The site on this target, a putative transcriptional regulator from Bacillota, mixes aromatic and aliphatic side chains with lysines and carboxylates. A binder has to cover the nonpolar surface without stranding the neighboring charges away from water or a partner.

Target sequence: MQKRRNFFSACRKKKGKQKEVAKDLGISEVYVRMIENGTFNPGRDLMFKMSRYFDEPIEILFPDLYGSREKH

Starting minibinder, 86 residues: SMSEKVSEFLLSLLKLYSEIKKDLNNNDVASAREKLEEARRLFRNFDDGLSESDKEDHAQDRRAALGAFERFERAIEAKARELAAQ

Modelled complex:
């Protein structure tokens, strides 16, 4: 089962609504929602763009993708 | 919802992480240490209140939070060593 990215969600709420964050990132609101809910994985370039935007490491924003890979 | 409760807790952690970064930028190692300990206490209190099912659903966020504590601990020690060498 897909898991919501709760650190991402917290960072997103700190910045604004999903629509506003989508505008800032140059992507659709639906895309932001799917990434936040864990139902879609962004590409590498977008992942790092989001890391810079939220000022948080990818290990915090995408623990399902990078936290696991760090241990392997 | 549990997802909302976890999100609000993580927002509290992120605020403390931000304050630790500010303390380190200001060379205030003592304050950074105090805030890291506060963040660890906040985490323990929240985590100790979770059911087994909630812990499983929250596991990746828990690992990320613990990883951040380790990274901040290392950053605080590095700053302390840097200041001691001046």

The structures and binding effects here are all model predictions, and experiments might tell a different story.

At the start, the binder's helix 1 lays Leu10, Leu11, Leu14 and Tyr17 across a target patch formed by Phe7, Ala10 and Cys11. Its Ser7 hydrogen-bonds to target Lys13, and its Lys21 pairs with target Glu56. From helix 3, Ala64 and Ala65 also meet target Phe7, while Asp61 hydrogen-bonds to target Asn6. Each variant is built on the incumbent, the best design so far, and compared with it.

## Variant 1: position 11

With Leu11→Met in helix 1, the design is expected to be a stronger binder. Leucine lay against target Ala10 and Lys14; methionine keeps Ala10 and meets Lys13 instead. Its flexible, unbranched chain may fit better along the nonpolar stem of a lysine. This becomes the incumbent.

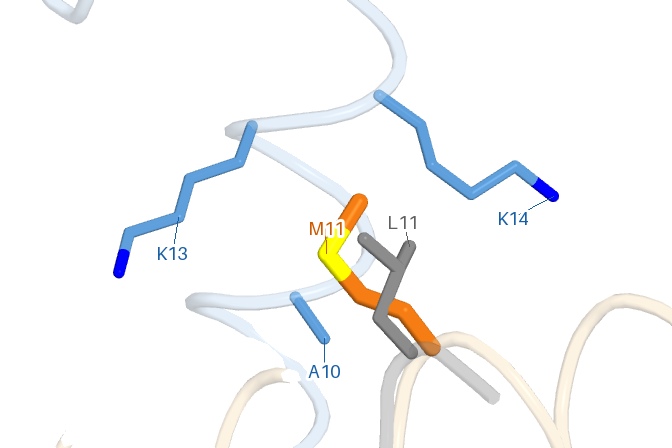
Leu11→Met beside target Ala10, Lys13 and Lys14, with the old side chain gray, the new one orange and target residues blue. The close-ups each come from a single predicted structure, whose polar contacts are dashed; the discussion ignores those that don't recur across predictions.

## Variant 2: positions 14, 56, 57 and 61

Leu14→Asp, Glu56→Asp, Asp57→Pro and Asp61→Glu together are expected to give a far weaker binder. The pose itself changes. Leu14 covered target Phe7, Ala10, Cys11 and Glu56, whereas Asp14 pairs with target Arg33 and touches Met34. Binder residue 61 leaves target Asn6 for Tyr31, and residues 56 and 57 make no lasting contact. A carboxylate on the nonpolar patch is a plausible culprit, though proline could also disturb helix 3.

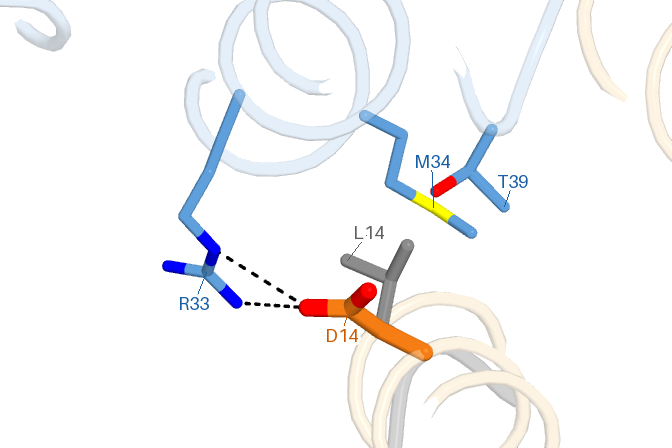
Leu14→Asp with target Arg33, Met34 and Thr39, the old binder laid onto the new pose.

## Variant 3: position 71

Arg71→Met, in helix 3, is expected to make a much weaker binder. No reliable pose emerges, although the arginine only grazed target Pro57, Glu59 and Ile60. Positive charge may matter near this acidic stretch, but such light contacts do not explain so large a loss.

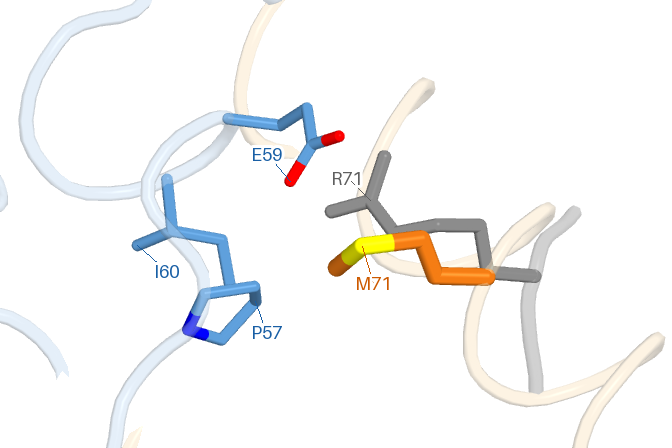
Arg71→Met with target Pro57, Glu59 and Ile60.

## Variant 4: positions 58 and 60

A stronger binder is expected from His58→Leu with Gln60→Asp. Both helix 3 positions keep their partners: 58 brushes target Asn6, and 60 rests on target Pro63 and Asp64. The gains lie elsewhere, as the binder's Met11 reaches target Lys14, Asp61 bonds to the backbone of target Phe7, and Ala64 meets target Ile60. The helices may seat better, but neither mutation can be credited alone. Both carry forward.

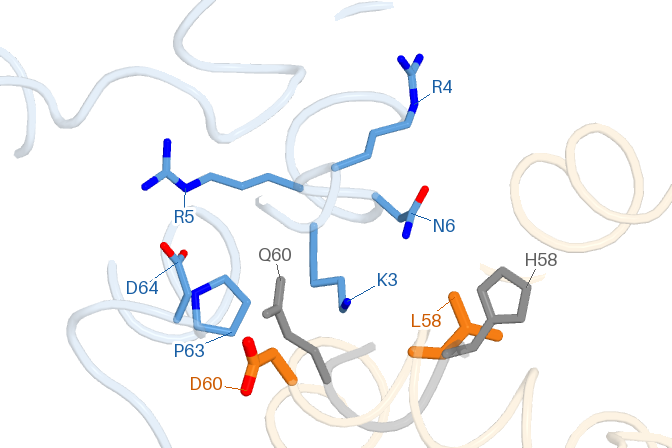
Gln60→Asp and His58→Leu with target residues including Asn6, Pro63 and Asp64.

## Variant 5: positions 14, 60, 64 and 71

The combination of Leu14→Val, Asp60→Ala, Ala64→Glu and Arg71→Lys is expected to be a far weaker binder. The complex cannot be placed with confidence, so there are no new contacts to read. The binder's Ala64 sat against target Phe7, Ile60 and Pro63, where a glutamate would probably be costly to bury, but the other mutations may contribute.

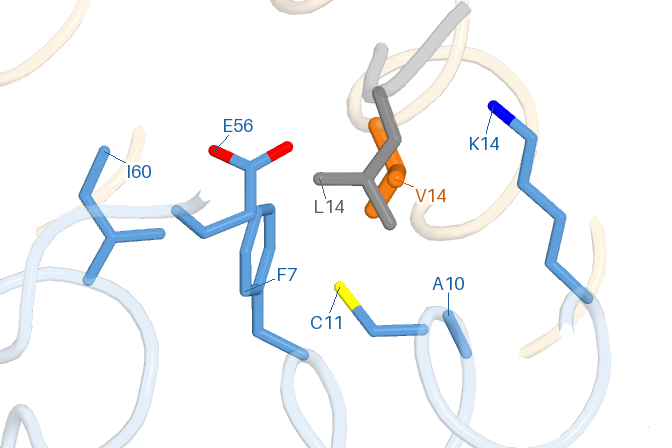
Leu14→Val with target residues including Phe7, Ala10 and Cys11.

## Variant 6: positions 10 and 14

Leu10→Val plus Leu14→Met is expected to yield a weaker binder. Val10 still meets target Asn6 and Phe7, but Met14 holds only target Phe7 and Glu56, giving up Ala10, Cys11 and Lys14. The binder's Leu13 and Asp61 gain contact with target Phe7, while Tyr17 leaves it and Ser7 loses its bond to target Lys13. Helix 1 seems to fit less closely overall.

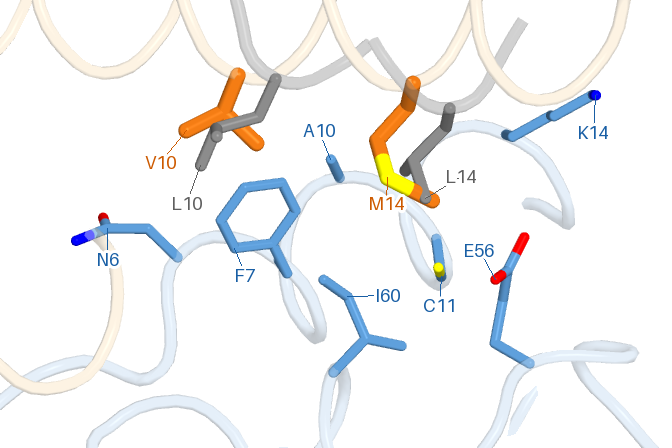
Leu14→Met and Leu10→Val with target residues including Asn6, Phe7, Ala10 and Cys11.

## Variant 7: positions 11, 14, 56 and 61

With Met11→Leu, Leu14→Met, Glu56→Lys and Asp61→Glu, a much weaker binder is expected. Leu11 keeps methionine's partners, Glu61 still bonds to target Asn6, and Lys56 gains a backbone hydrogen bond to target Lys3. Met14, however, loses target Ala10 and Lys14. The binder's Ser7 and Tyr17 disengage again, and Lys21 releases the backbone of target Asp55. The recurring losses cast suspicion on Met14, though it is never tested alone.

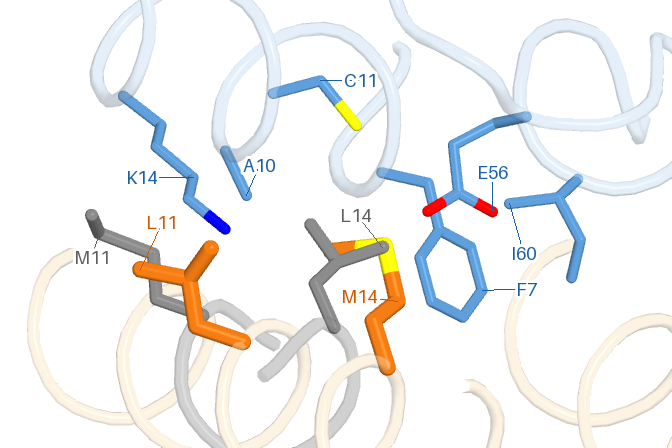
Leu14→Met and Met11→Leu with target residues including Phe7, Ala10 and Lys14.

## Variant 8: positions 10, 14, 17 and 27

Leu10→Phe, Leu14→Val, Tyr17→Phe and Asn27→Gly produce what is expected to be a stronger binder. Both new phenylalanines contact target Phe7, as their predecessors did, and Val14 retains target Phe7, Ala10 and Cys11 while releasing Lys14 and Glu56. Gly27 sits in a loop and, like the asparagine, makes no stable contact. The binder's Leu13 joins in around target Phe7 and Ser18 bonds to target Lys14, although Val6, Met11 and Asp61 each give up some contact.

A larger residue at 10 and a smaller one at 14 may make a better pocket for the target's ring. All four mutations enter the incumbent, and Val14 by itself seems an unlikely cause of variant 5's collapse.

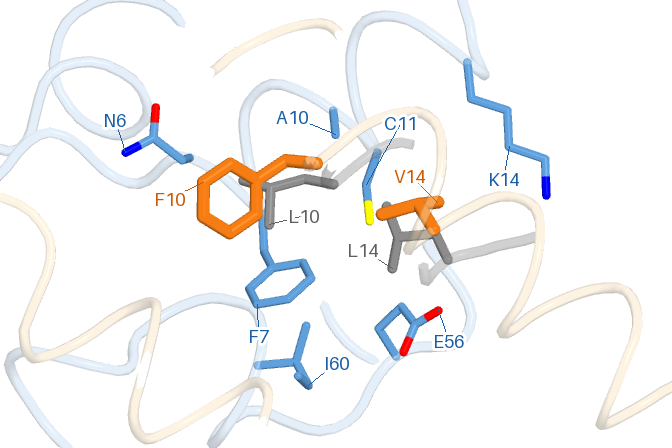
Leu14→Val and Leu10→Phe with target residues including Asn6, Phe7, Ala10 and Cys11.

## Variant 9: position 63

Arg63→Gln is expected to leave binding about the same. The helix 3 arginine lay near the like charge of target Lys71, and glutamine makes no persistent contact. Any repulsion was probably mild and screened by water, and Arg63 stays.

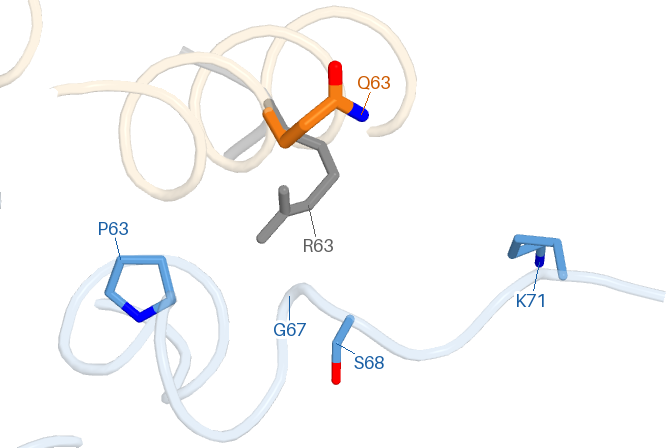
Arg63→Gln with target Pro63, Gly67, Ser68 and Lys71.

## Variant 10: position 18

After Ser18→Tyr, in helix 1, the design is expected to be a comparable binder. Serine's hydrogen bond to target Lys14 gives way to a glancing touch from tyrosine. That bond appears to be worth little, as is common where water competes. The incumbent keeps serine.

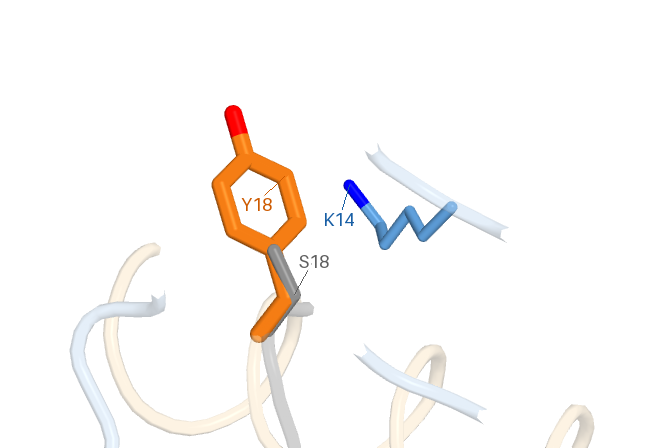
Ser18→Tyr with target Lys14.

## Variant 11: position 71

No real change in binding is expected from Arg71→Lys. Lysine forms a salt bridge with target Glu59, which arginine merely skimmed, yet is not adopted. Since either basic residue serves and methionine does not, charge may count here more than any particular pairing.

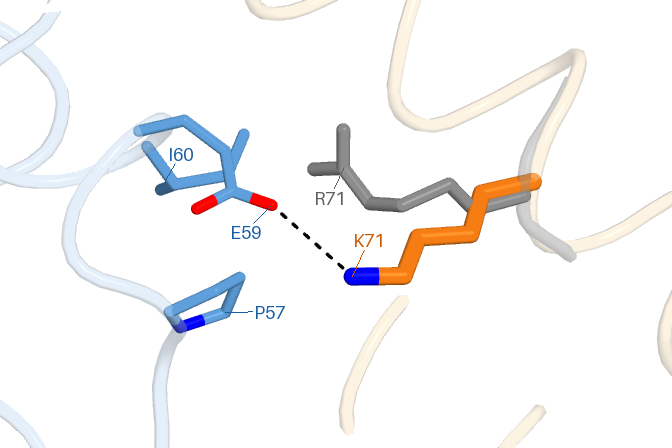
Arg71→Lys with target Pro57, Glu59 and Ile60.

## Variant 12: positions 7, 60, 63 and 64

Together, Ser7→Tyr, Asp60→Gln, Arg63→Gln and Ala64→Ile are expected to make a far weaker binder. Tyr7 leans on target Lys13 without serine's hydrogen bond. Gln60 adds a backbone bond to target Pro63, which Ile64 also reaches, and Gln63 makes no contact. Meanwhile the binder's Leu13 and Ala65 lose target Phe7, and Asp61 loses the backbone of target Asn6. Isoleucine may wedge helix 3 away, though only Gln63, neutral by itself, has been isolated.

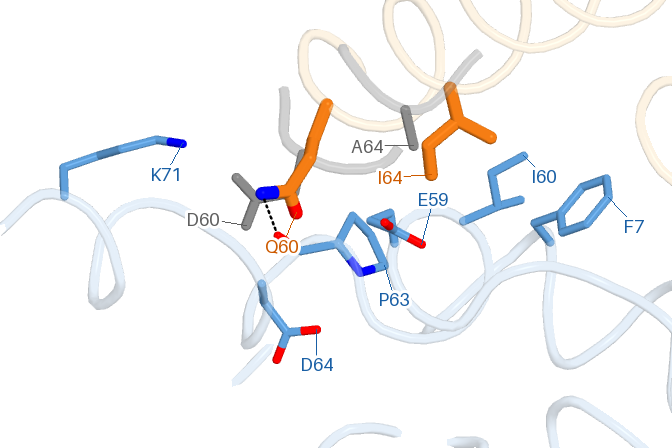
Ala64→Ile and Asp60→Gln with target residues including Phe7, Ile60, Pro63 and Asp64.

## Variant 13: position 65

The Ala65→Val variant is expected to be neither a stronger nor a weaker binder. Alanine touched target Phe7; valine just reaches target Ile60. The binder's Ala64 also leaves target Phe7, while Val6 gains target Asn6. A modest branch seems tolerable, but Ala65 remains.

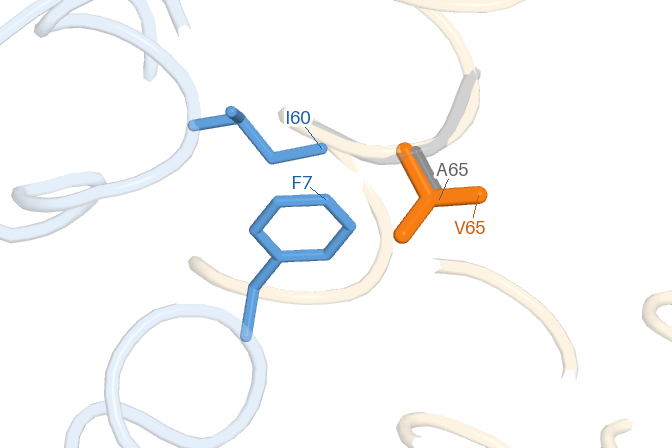
Ala65→Val with target Phe7 and Ile60.

## Variant 14: positions 6 and 61

A weaker binder is expected when Val6→Ser accompanies Asp61→Ile. Ser6 gives up valine's faint contact with target Asn6. Ile61 lies against target Asn6, Phe7 and Pro63, but cannot make aspartate's hydrogen bonds to Asn6, and the binder's Ala64 slips off target Phe7. Losing that polar anchor is the likelier cause.

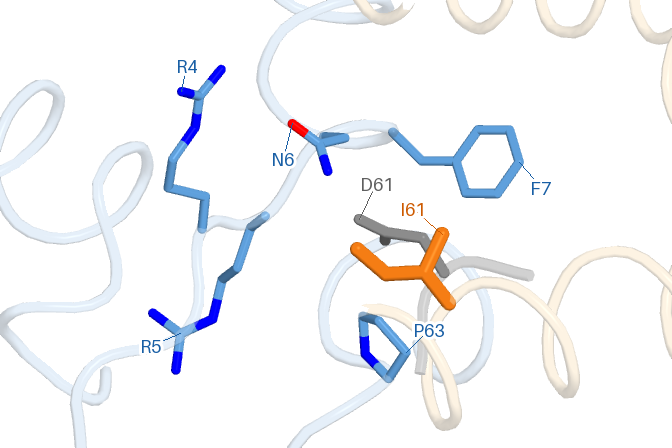
Asp61→Ile with target residues including Asn6, Phe7 and Pro63.

## Variant 15: position 14

Val14→Gly alone is expected to give a weaker binder. Valine covered target Phe7, Ala10 and Cys11, while glycine scarcely reaches Phe7. The binder's Leu13 and Ala64 lose that ring too, and Asp61 loses its backbone bond to target Asn6. Glycine probably leaves a cavity and may loosen helix 1.

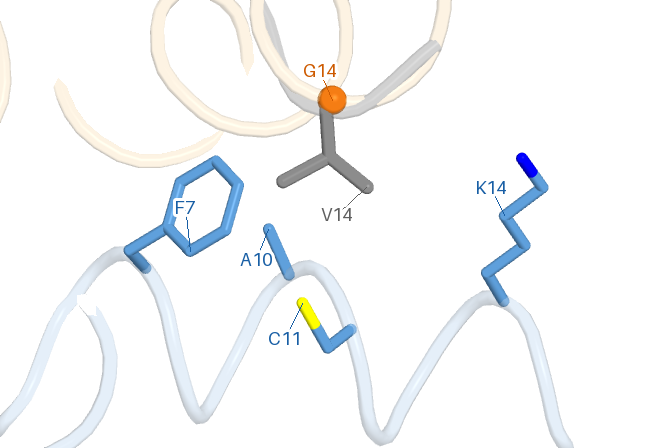
Val14→Gly with target Phe7, Ala10, Cys11 and Lys14.

## Variant 16: positions 58 and 68

With Leu58→Ala and Ala68→Glu, both in helix 3, the design is expected to be a weaker binder. Ala58 no longer brushes target Asn6. Glu68 keeps alanine's contact with target Ile60 but brings negative charge close to target Glu56. The binder's Arg63 gains a backbone bond to target Gly67, and Ala64 loses target Phe7. Repulsion is a reasonable, though unisolated, explanation.

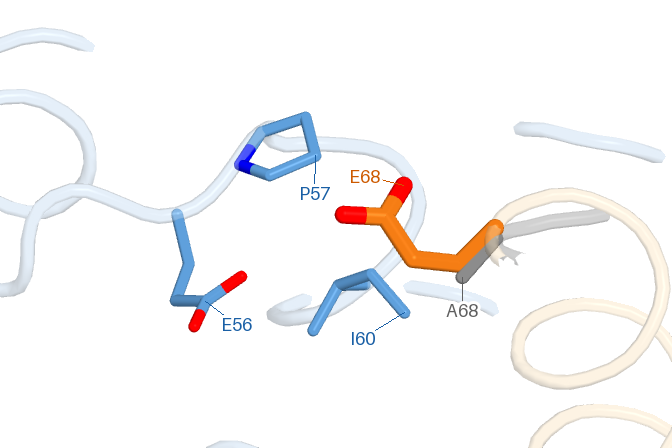
Ala68→Glu with target Glu56, Pro57 and Ile60.

## Variant 17: positions 61 and 65

Asp61→Glu with Ala65→Thr is expected to be about as strong a binder as the incumbent. Glu61 preserves the hydrogen bonds to target Asn6, while Thr65 only skims target Phe7 and the binder's Ala64 loses it. Either carboxylate apparently serves at 61, suggesting that Glu61 did not by itself sink variants 2 and 7. Neither mutation is kept.

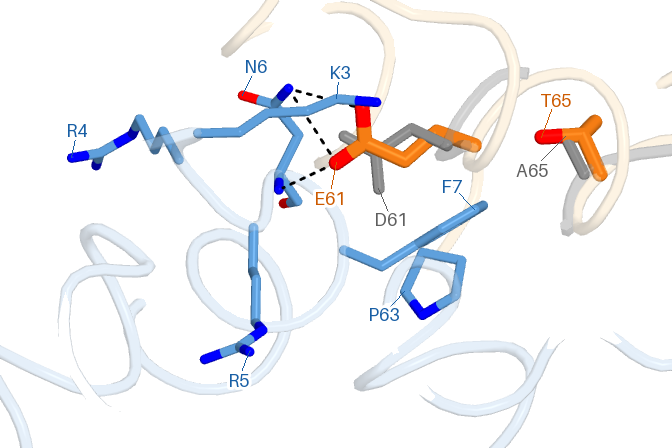
Asp61→Glu and Ala65→Thr with target residues including Asn6, Phe7 and Pro63.

## The final design

The best design is variant 8, carrying Leu10→Phe, Leu11→Met, Leu14→Val, Tyr17→Phe, Asn27→Gly, His58→Leu and Gln60→Asp. It is expected to be a far stronger binder than the start, and its interface is predicted with confidence.

Final sequence: SMSEKVSEFFMSLVKLFSEIKKDLNNGDVASAREKLEEARRLFRNFDDGLSESDKEDLADDRRAALGAFERFERAIEAKARELAAQ

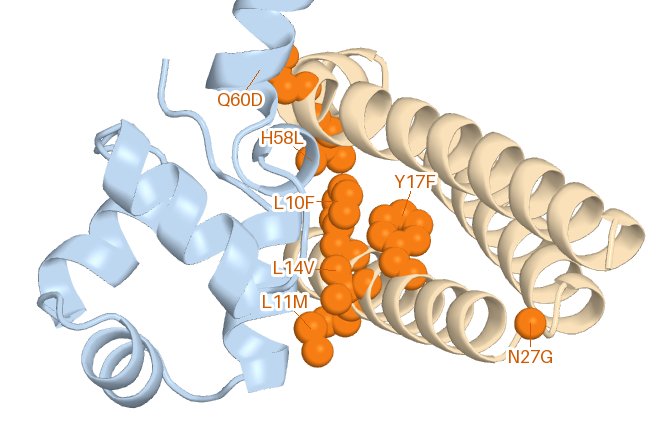
The final complex, with the target pale blue, the binder pale orange and side chains that differ from the start as orange spheres.

The predictions favor a nonpolar pocket around target Phe7, built from the binder's Phe10, Leu13, Val14 and Phe17 and closed by Ala64 and Ala65. Position 14 does best with a branched aliphatic residue that also covers target Ala10 and Cys11, and methionine is preferred to leucine at 11.

Around the rim, they favor a carboxylate at binder position 61 for target Asn6 and a basic residue at 71 near target Glu59. The best design also keeps Ser7 against target Lys13, Lys21 against target Asp55 and Glu56, and Asp60 against target Pro63. Binder positions 18, 63 and 65 tolerate the changes tried.

The predictions argue against glycine at binder position 14 and methionine at 71. Less certainly, since these came with other mutations, they disfavor aspartate or methionine at 14, bulk or charge at 64, a nonpolar residue at 61, and an acid at 68 facing target Glu56.